Designing a Minibinder for a Marinobacter Phasin Domain Protein

The target is a phasin domain-containing protein from Marinobacter: MSNDMFKKASRLNEILLEQLGKAAEMQMNAFQRYSEMALGQAKKASEVRDLDGLKSLSSEQSETLKALNDQFTADMKAWQDYSSEACNKISCA

The starting binder has 87 residues and three helices: SDDEDFDEDIEEARRLASRILKRIRDIAAGKDDGDDDLRDVTGEYIRKGERLRRKAMESGDPEKMRKVAFLLIRELIRLNRILEEIS

This is the structural model for those sequences.
Amino acid sequence: MSNDMFKKASRLNEILLEQLGKAAEMQMNAFQRYSEMALGQAKKASEVRDLDGLKSLSSEQSETLKALNDQFTADMKAWQDYSSEACNKISCA
Amino acid sequence: SDDEDFDEDIEEARRLASRILKRIRDIAAGKDDGDDDLRDVTGEYIRKGERLRRKAMESGDPEKMRKVAFLLIRELIRLNRILEEIS
């Protein structure tokens, strides 16, 4: 194996590991945000004692679902941008 | 094993979520079956959910993270459907 081919293979492996690490970090951050929002809403449900409380919870639930949808849209955009950047880095190696 | 304990915790959390949804429907219908206080059942669900969230994050395992996210978000959506029916 020539020294030049070994260096290129080693460099490609380093780029792939870096991109896998970034992908794992993005997934963990999204999981943290989604699970925190869902558990937060569940905590508010624990305070409900009557129908008035259910109506208040319903209003907050709609806002929570909107926030989740907005966050999902932003995460899809970030995944698209990441995929494009990762493709460029791999093809330039 | 840790994987079997994790899946068992997921299933238990699903049962707690079902009890929560039943209690909410009962409150909306003006019924009080007296078996479960919504606060108590929700407290158990939250504690289990927080433990599952922490375990999934500490493991770094994508499958565990997906299982927890699916559990929490699906039950939130089911709750929202019930609340819309009431309103």

The site runs from target Gln27 to Leu68 and is helical apart from a short loop at Val48, Arg49 and Asp50. It mixes hydrophobic side chains with polar and charged ones. All structures and binding effects here come from computation, not from measurement. The starting binder, which has no reliably modelled placement on the target, is the first working design.

Problem: What does Glu8Arg do in the binder's first helix?

Solution: Predicted affinity is essentially unchanged, and the change is not kept. Reversing this charge leaves the binder's placement uncertain.

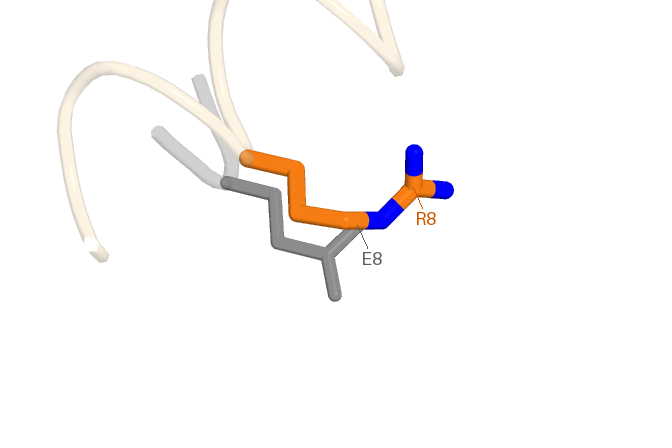
Glu8Arg has no target residue near enough to draw; close-ups show old side chains in gray, new ones in orange and target residues in blue. These views use one predicted model apiece and draw its polar contacts as dashes; only those that persist from model to model count as bonds in the text.

Problem: How does Ala69Lys + Leu83Trp fare in the third helix?

Solution: The predicted effect is negative, so the working design stands. Both side chains grow, but without a dependable model of either complex, contacts cannot explain the loss.

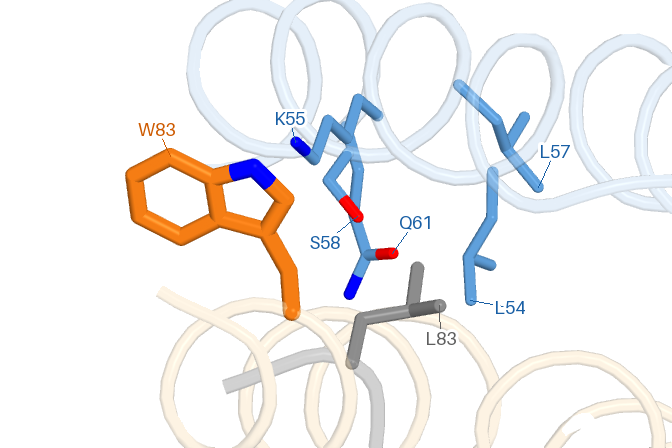
Leu83Trp is shown with target Leu54, Lys55, Leu57, Ser58 and Gln61.

Problem: What follows from Arg53Val + Leu83Ala?

Solution: The pair is predicted to be tolerated but is not adopted. Shortening these side chains in the second and third helices leaves the binding arrangement unresolved.

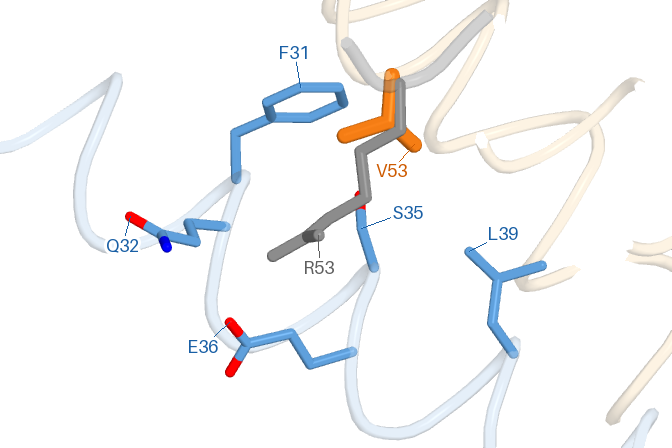
Arg53Val is shown with target Phe31, Gln32, Ser35, Glu36 and Leu39.

Problem: What about Asp37Asn + Gly49Gln in the second helix?

Solution: Predicted affinity decreases, and the variant is dropped. It removes a charge and adds a side chain where there was none, but no trustworthy contacts reveal which matters.

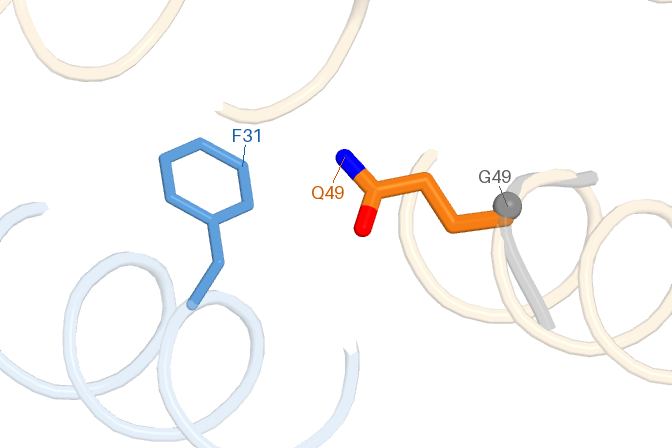
Gly49Gln is shown with target Phe31, the old binder overlaid on the new pose.

Problem: What is the effect of Leu76Ser in the third helix?

Solution: There is no clear predicted effect, so the leucine stays. The binder's position is as uncertain with a small polar residue here as with a hydrophobic one.

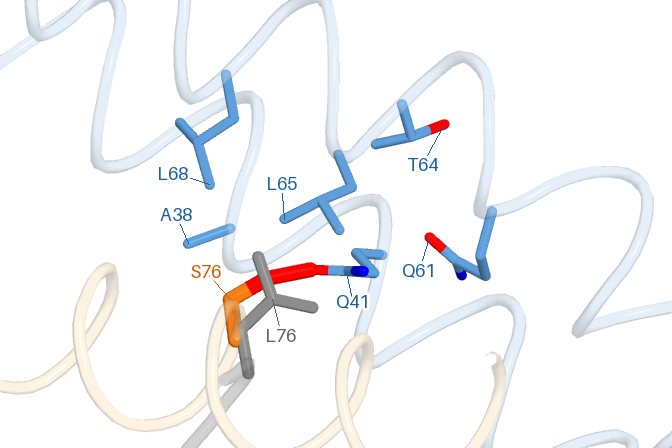
Leu76Ser is shown with target Ala38, Gln41, Gln61, Thr64, Leu65 and Leu68.

Problem: How does Ala69Leu fare in the same helix?

Solution: It brings a large predicted gain and enters the working design. The model now places the binder convincingly, with its Leu69 against target Phe31, Tyr34 and Ser35. Leucine probably reaches far enough to bury this partly aromatic patch, which alanine's methyl group cannot do.

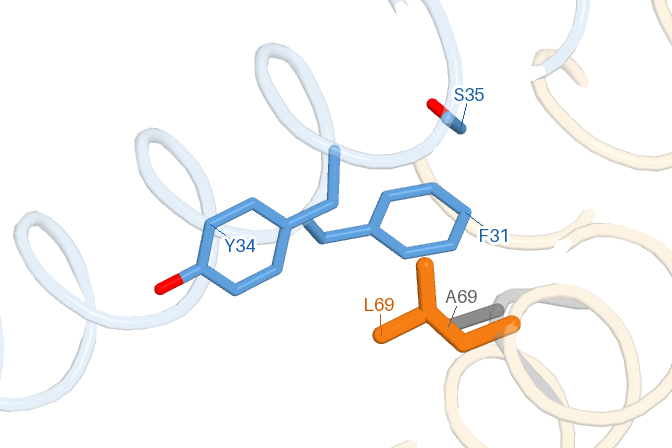
Ala69Leu is shown with target Phe31, Tyr34 and Ser35.

Problem: What does Asp7Glu + Leu79Ser do?

Solution: Predicted affinity increases greatly, and both changes are carried forward. Binder position 7, in the first helix, makes no lasting contact either way. In the third helix, binder Leu79 rested against target Gln61, whereas Ser79 hydrogen-bonds to it.

Nearby, binder Asn80 takes over from Leu76 in making a backbone hydrogen bond to target Gln61 and also bonds to target Ser62. Binder Ile77 meets target Leu65, while binder Ile73 and Ile86 leave target Leu68 and Leu54. A small hydroxyl side chain plausibly suits the glutamine and lets the helix resettle, although neither change is tested alone.

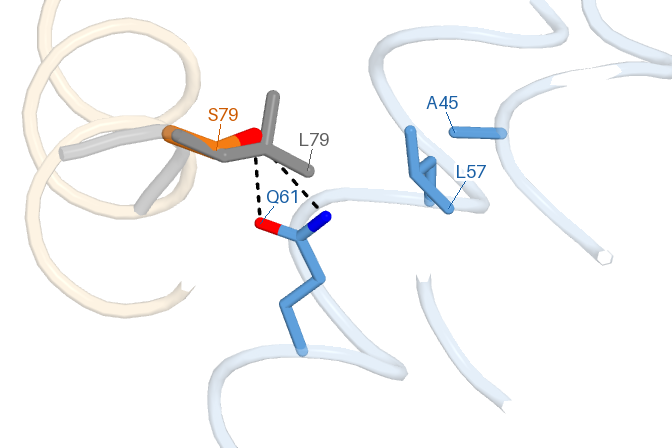
Leu79Ser is shown with target Ala45, Leu57 and Gln61.

Problem: How does the second helix respond to Glu50Asp + Arg53Phe?

Solution: The pair is predicted to destabilize the complex and is set aside. Binder Glu50 lay against target Leu39 and formed a salt bridge with target Lys43. The shorter aspartate loses the bridge and only grazes the leucine. Binder Phe53 contacts target Phe31, Gln32 and Ser35, but lacks arginine's hydrogen bond to Ser35 and salt bridge with target Glu36. Either change could be responsible.

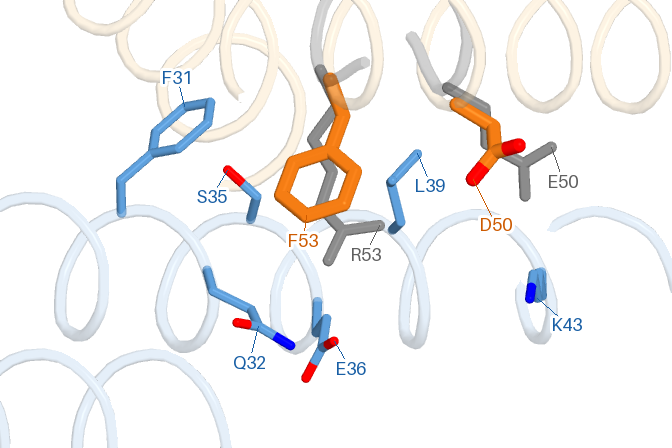
Glu50Asp + Arg53Phe is shown with target Phe31, Ser35, Glu36, Leu39 and Lys43.

Problem: What does Arg53Val do alone?

Solution: Predicted affinity holds about level, and the working design keeps arginine. Valine still touches target Phe31 and Ser35 while giving up both polar interactions. These therefore seem dispensable, which points to the aspartate or the bulky ring as the previous variant's problem.

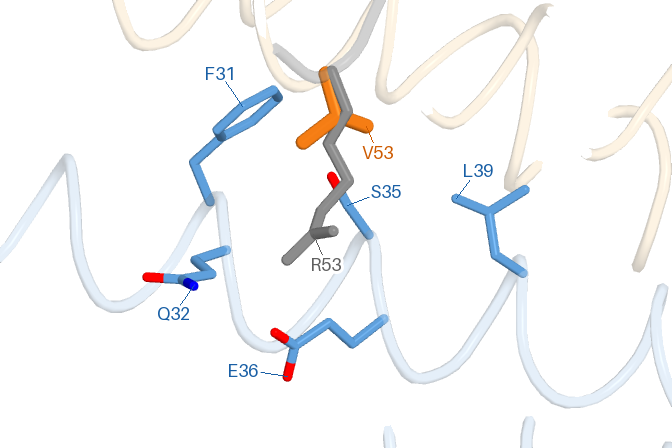
Arg53Val is shown with target Phe31, Gln32, Ser35, Glu36 and Leu39.

Problem: What comes of Glu50Tyr + Arg53Tyr?

Solution: The result is a large predicted loss, and neither change is kept. Binder Tyr50 retains contact with target Leu39 but has no charge to pair with target Lys43. Binder Tyr53 trades arginine's polar interactions for contact with target Phe31, Gln32 and Ser35. Binder Met57, Leu69 and Ile77 also lose contacts, suggesting that the rings disturb the wider fit, on top of the missing Lys43 bridge.

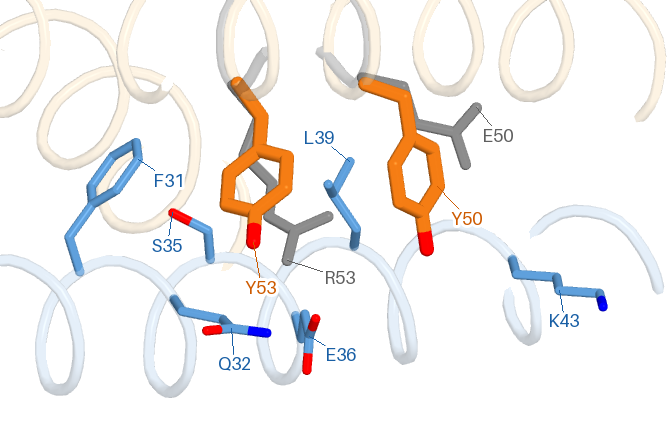
Glu50Tyr + Arg53Tyr is shown with target Phe31, Ser35, Glu36, Leu39 and Lys43.

Problem: How does Leu69Lys + Leu83Tyr affect the complex?

Solution: It is predicted to be very damaging, so both leucines stay. Binder Lys69 still meets target Phe31 and Tyr34 but loses Ser35, and its charge probably sits poorly on that patch. Binder Tyr83 keeps leucine's contacts with target Leu54, Leu57 and Ser58 and adds Gln61, while binder Asn80 loses its backbone bond to that glutamine. Crowding may contribute, but the two effects cannot be separated.

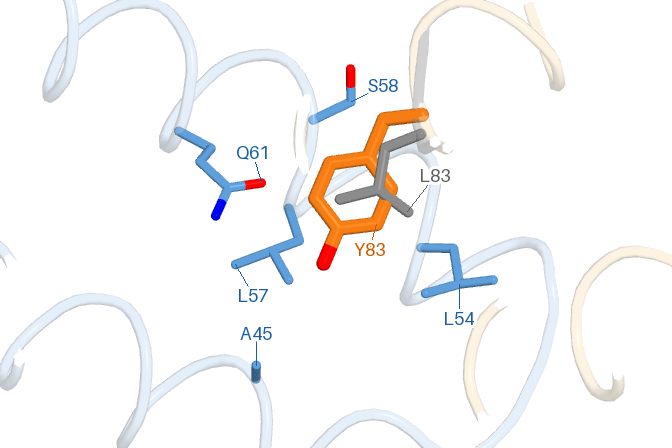
Leu83Tyr is shown with target Ala45, Leu54, Leu57, Ser58 and Gln61.

Problem: What is the effect of Ala28Ile + Asp35Ala?

Solution: The predicted effect is positive, and both changes join the working design. In the first helix, binder Ala28 only brushed target Leu51 and Leu54, whereas isoleucine nestles against Leu54. In the second, binder Asp35 had no stable partner, whereas alanine touches target Arg49. Binder Ser87 also gains a hydrogen bond to target Ser58. Added nonpolar contact is a likely explanation, with neither change's share known.

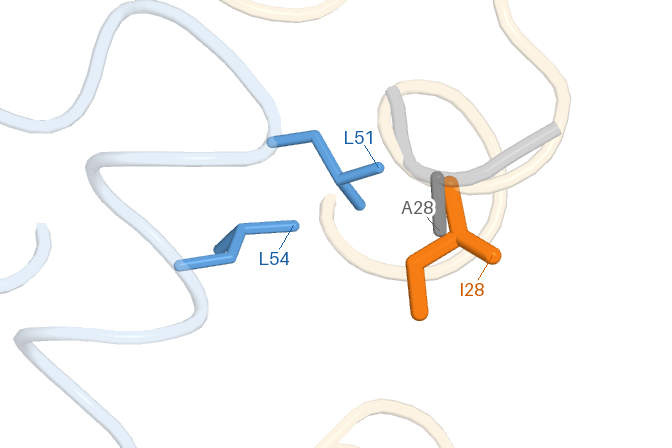
Ala28Ile is shown with target Leu51 and Leu54.

Problem: What does Ile86Ala do near the binder's C-terminus?

Solution: It is predicted to be tolerated, though it is not adopted. Binder Ile86 had regained contact with target Leu54, which alanine does not sustain. The contacts of binder Ile28 and Ser87 lapse too, while binder Glu84 gains a hydrogen bond to target Ser62. This edge of the interface appears able to rearrange at little cost.

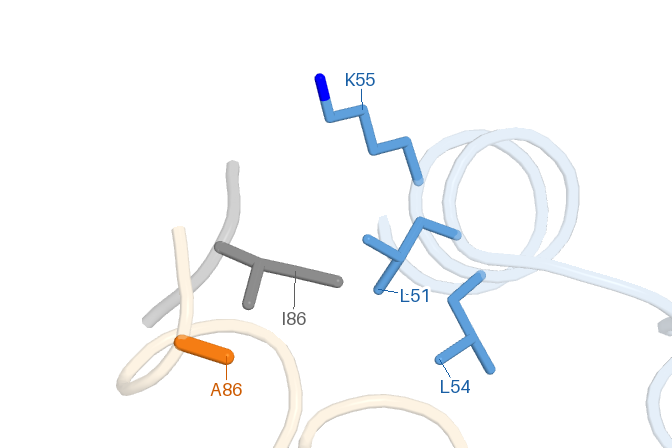
Ile86Ala is shown with target Leu51, Leu54 and Lys55.

Problem: How does Ser18Asp + Lys48Ala fare?

Solution: The predicted effect is neutral, and the working design stands. These positions in the binder's first and second helices have no persistent target contact before or after, which probably explains why their charges matter little.

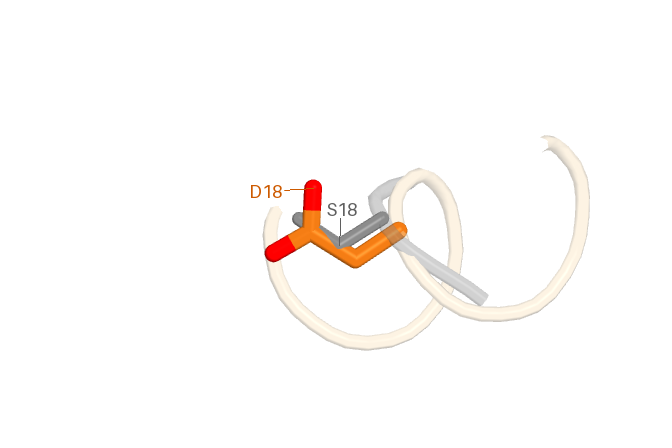
Ser18Asp is shown with no target residue near enough to draw.

Problem: What does Arg53Val do in the current working design?

Solution: Predicted affinity is about the same, and arginine stays. Here binder Arg53 hydrogen-bonds to target Ser35 and the backbone of target Gln32. Valine loses these bonds but keeps contact with target Phe31 and Ser35, and binder Thr42 picks up target Ala42. Compact nonpolar contact again seems sufficient.

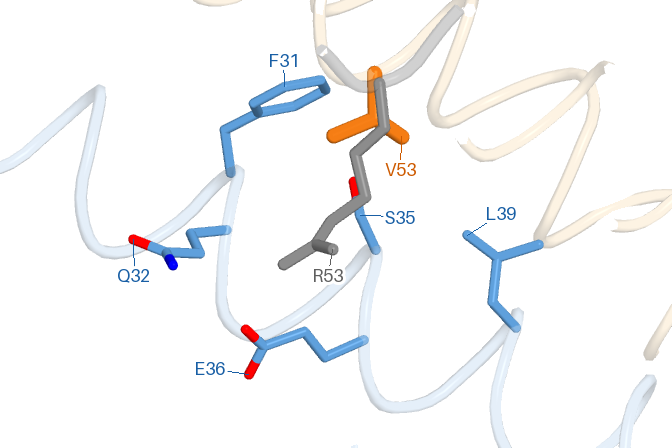
Arg53Val is shown with target Phe31, Gln32, Ser35, Glu36 and Leu39.

Problem: What follows from Leu83Ala + Ile86Ala?

Solution: The pair gives no clear predicted gain or loss and is not kept. Binder Ala83 loses target Leu57 but retains Leu54 and Ser58, and binder Ala86 touches Leu54 as isoleucine did. Binder Ser87 loses its hydrogen bond. The end of this helix apparently does not need large side chains.

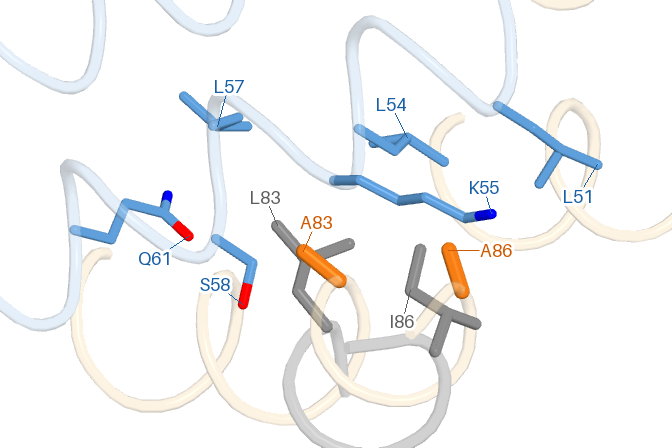
Leu83Ala + Ile86Ala is shown with target Leu54, Leu57, Ser58 and Gln61.

The best design overall carries Asp7Glu + Ala28Ile + Asp35Ala + Ala69Leu + Leu79Ser, with a confidently modelled interface and a large predicted gain over the start: SDDEDFEEDIEEARRLASRILKRIRDIIAGKDDGADDLRDVTGEYIRKGERLRRKAMESGDPEKMRKVLFLLIRELIRSNRILEEIS

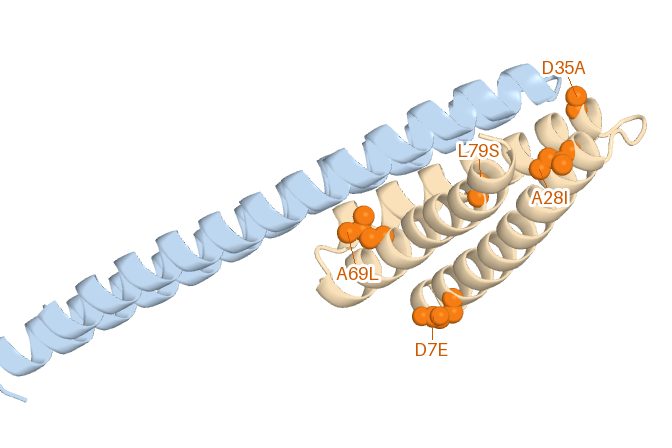
The final complex shows the target in pale blue, the binder in pale orange and side chains that differ from the start as orange spheres.

The predictions favor, most clearly, leucine at binder position 69 against target Phe31 and Tyr34, with binder Met57, Met65 and Val68 also covering Phe31. They favor a small polar serine at binder position 79 facing target Gln61, supported by binder Asn80, and a glutamate at 50 long enough to reach target Lys43. Nonpolar residues at binder positions 28 and 35 suit target Leu54 and Arg49. The evidence for 79, 50, 28 and 35 comes from paired changes.

Binder position 53 accepts arginine or valine, and 83 and 86 accept alanine. The combinations to avoid, according to the predictions, are lysine at 69 with a large aromatic at 83, and an aromatic at 53 with loss of the glutamate at 50.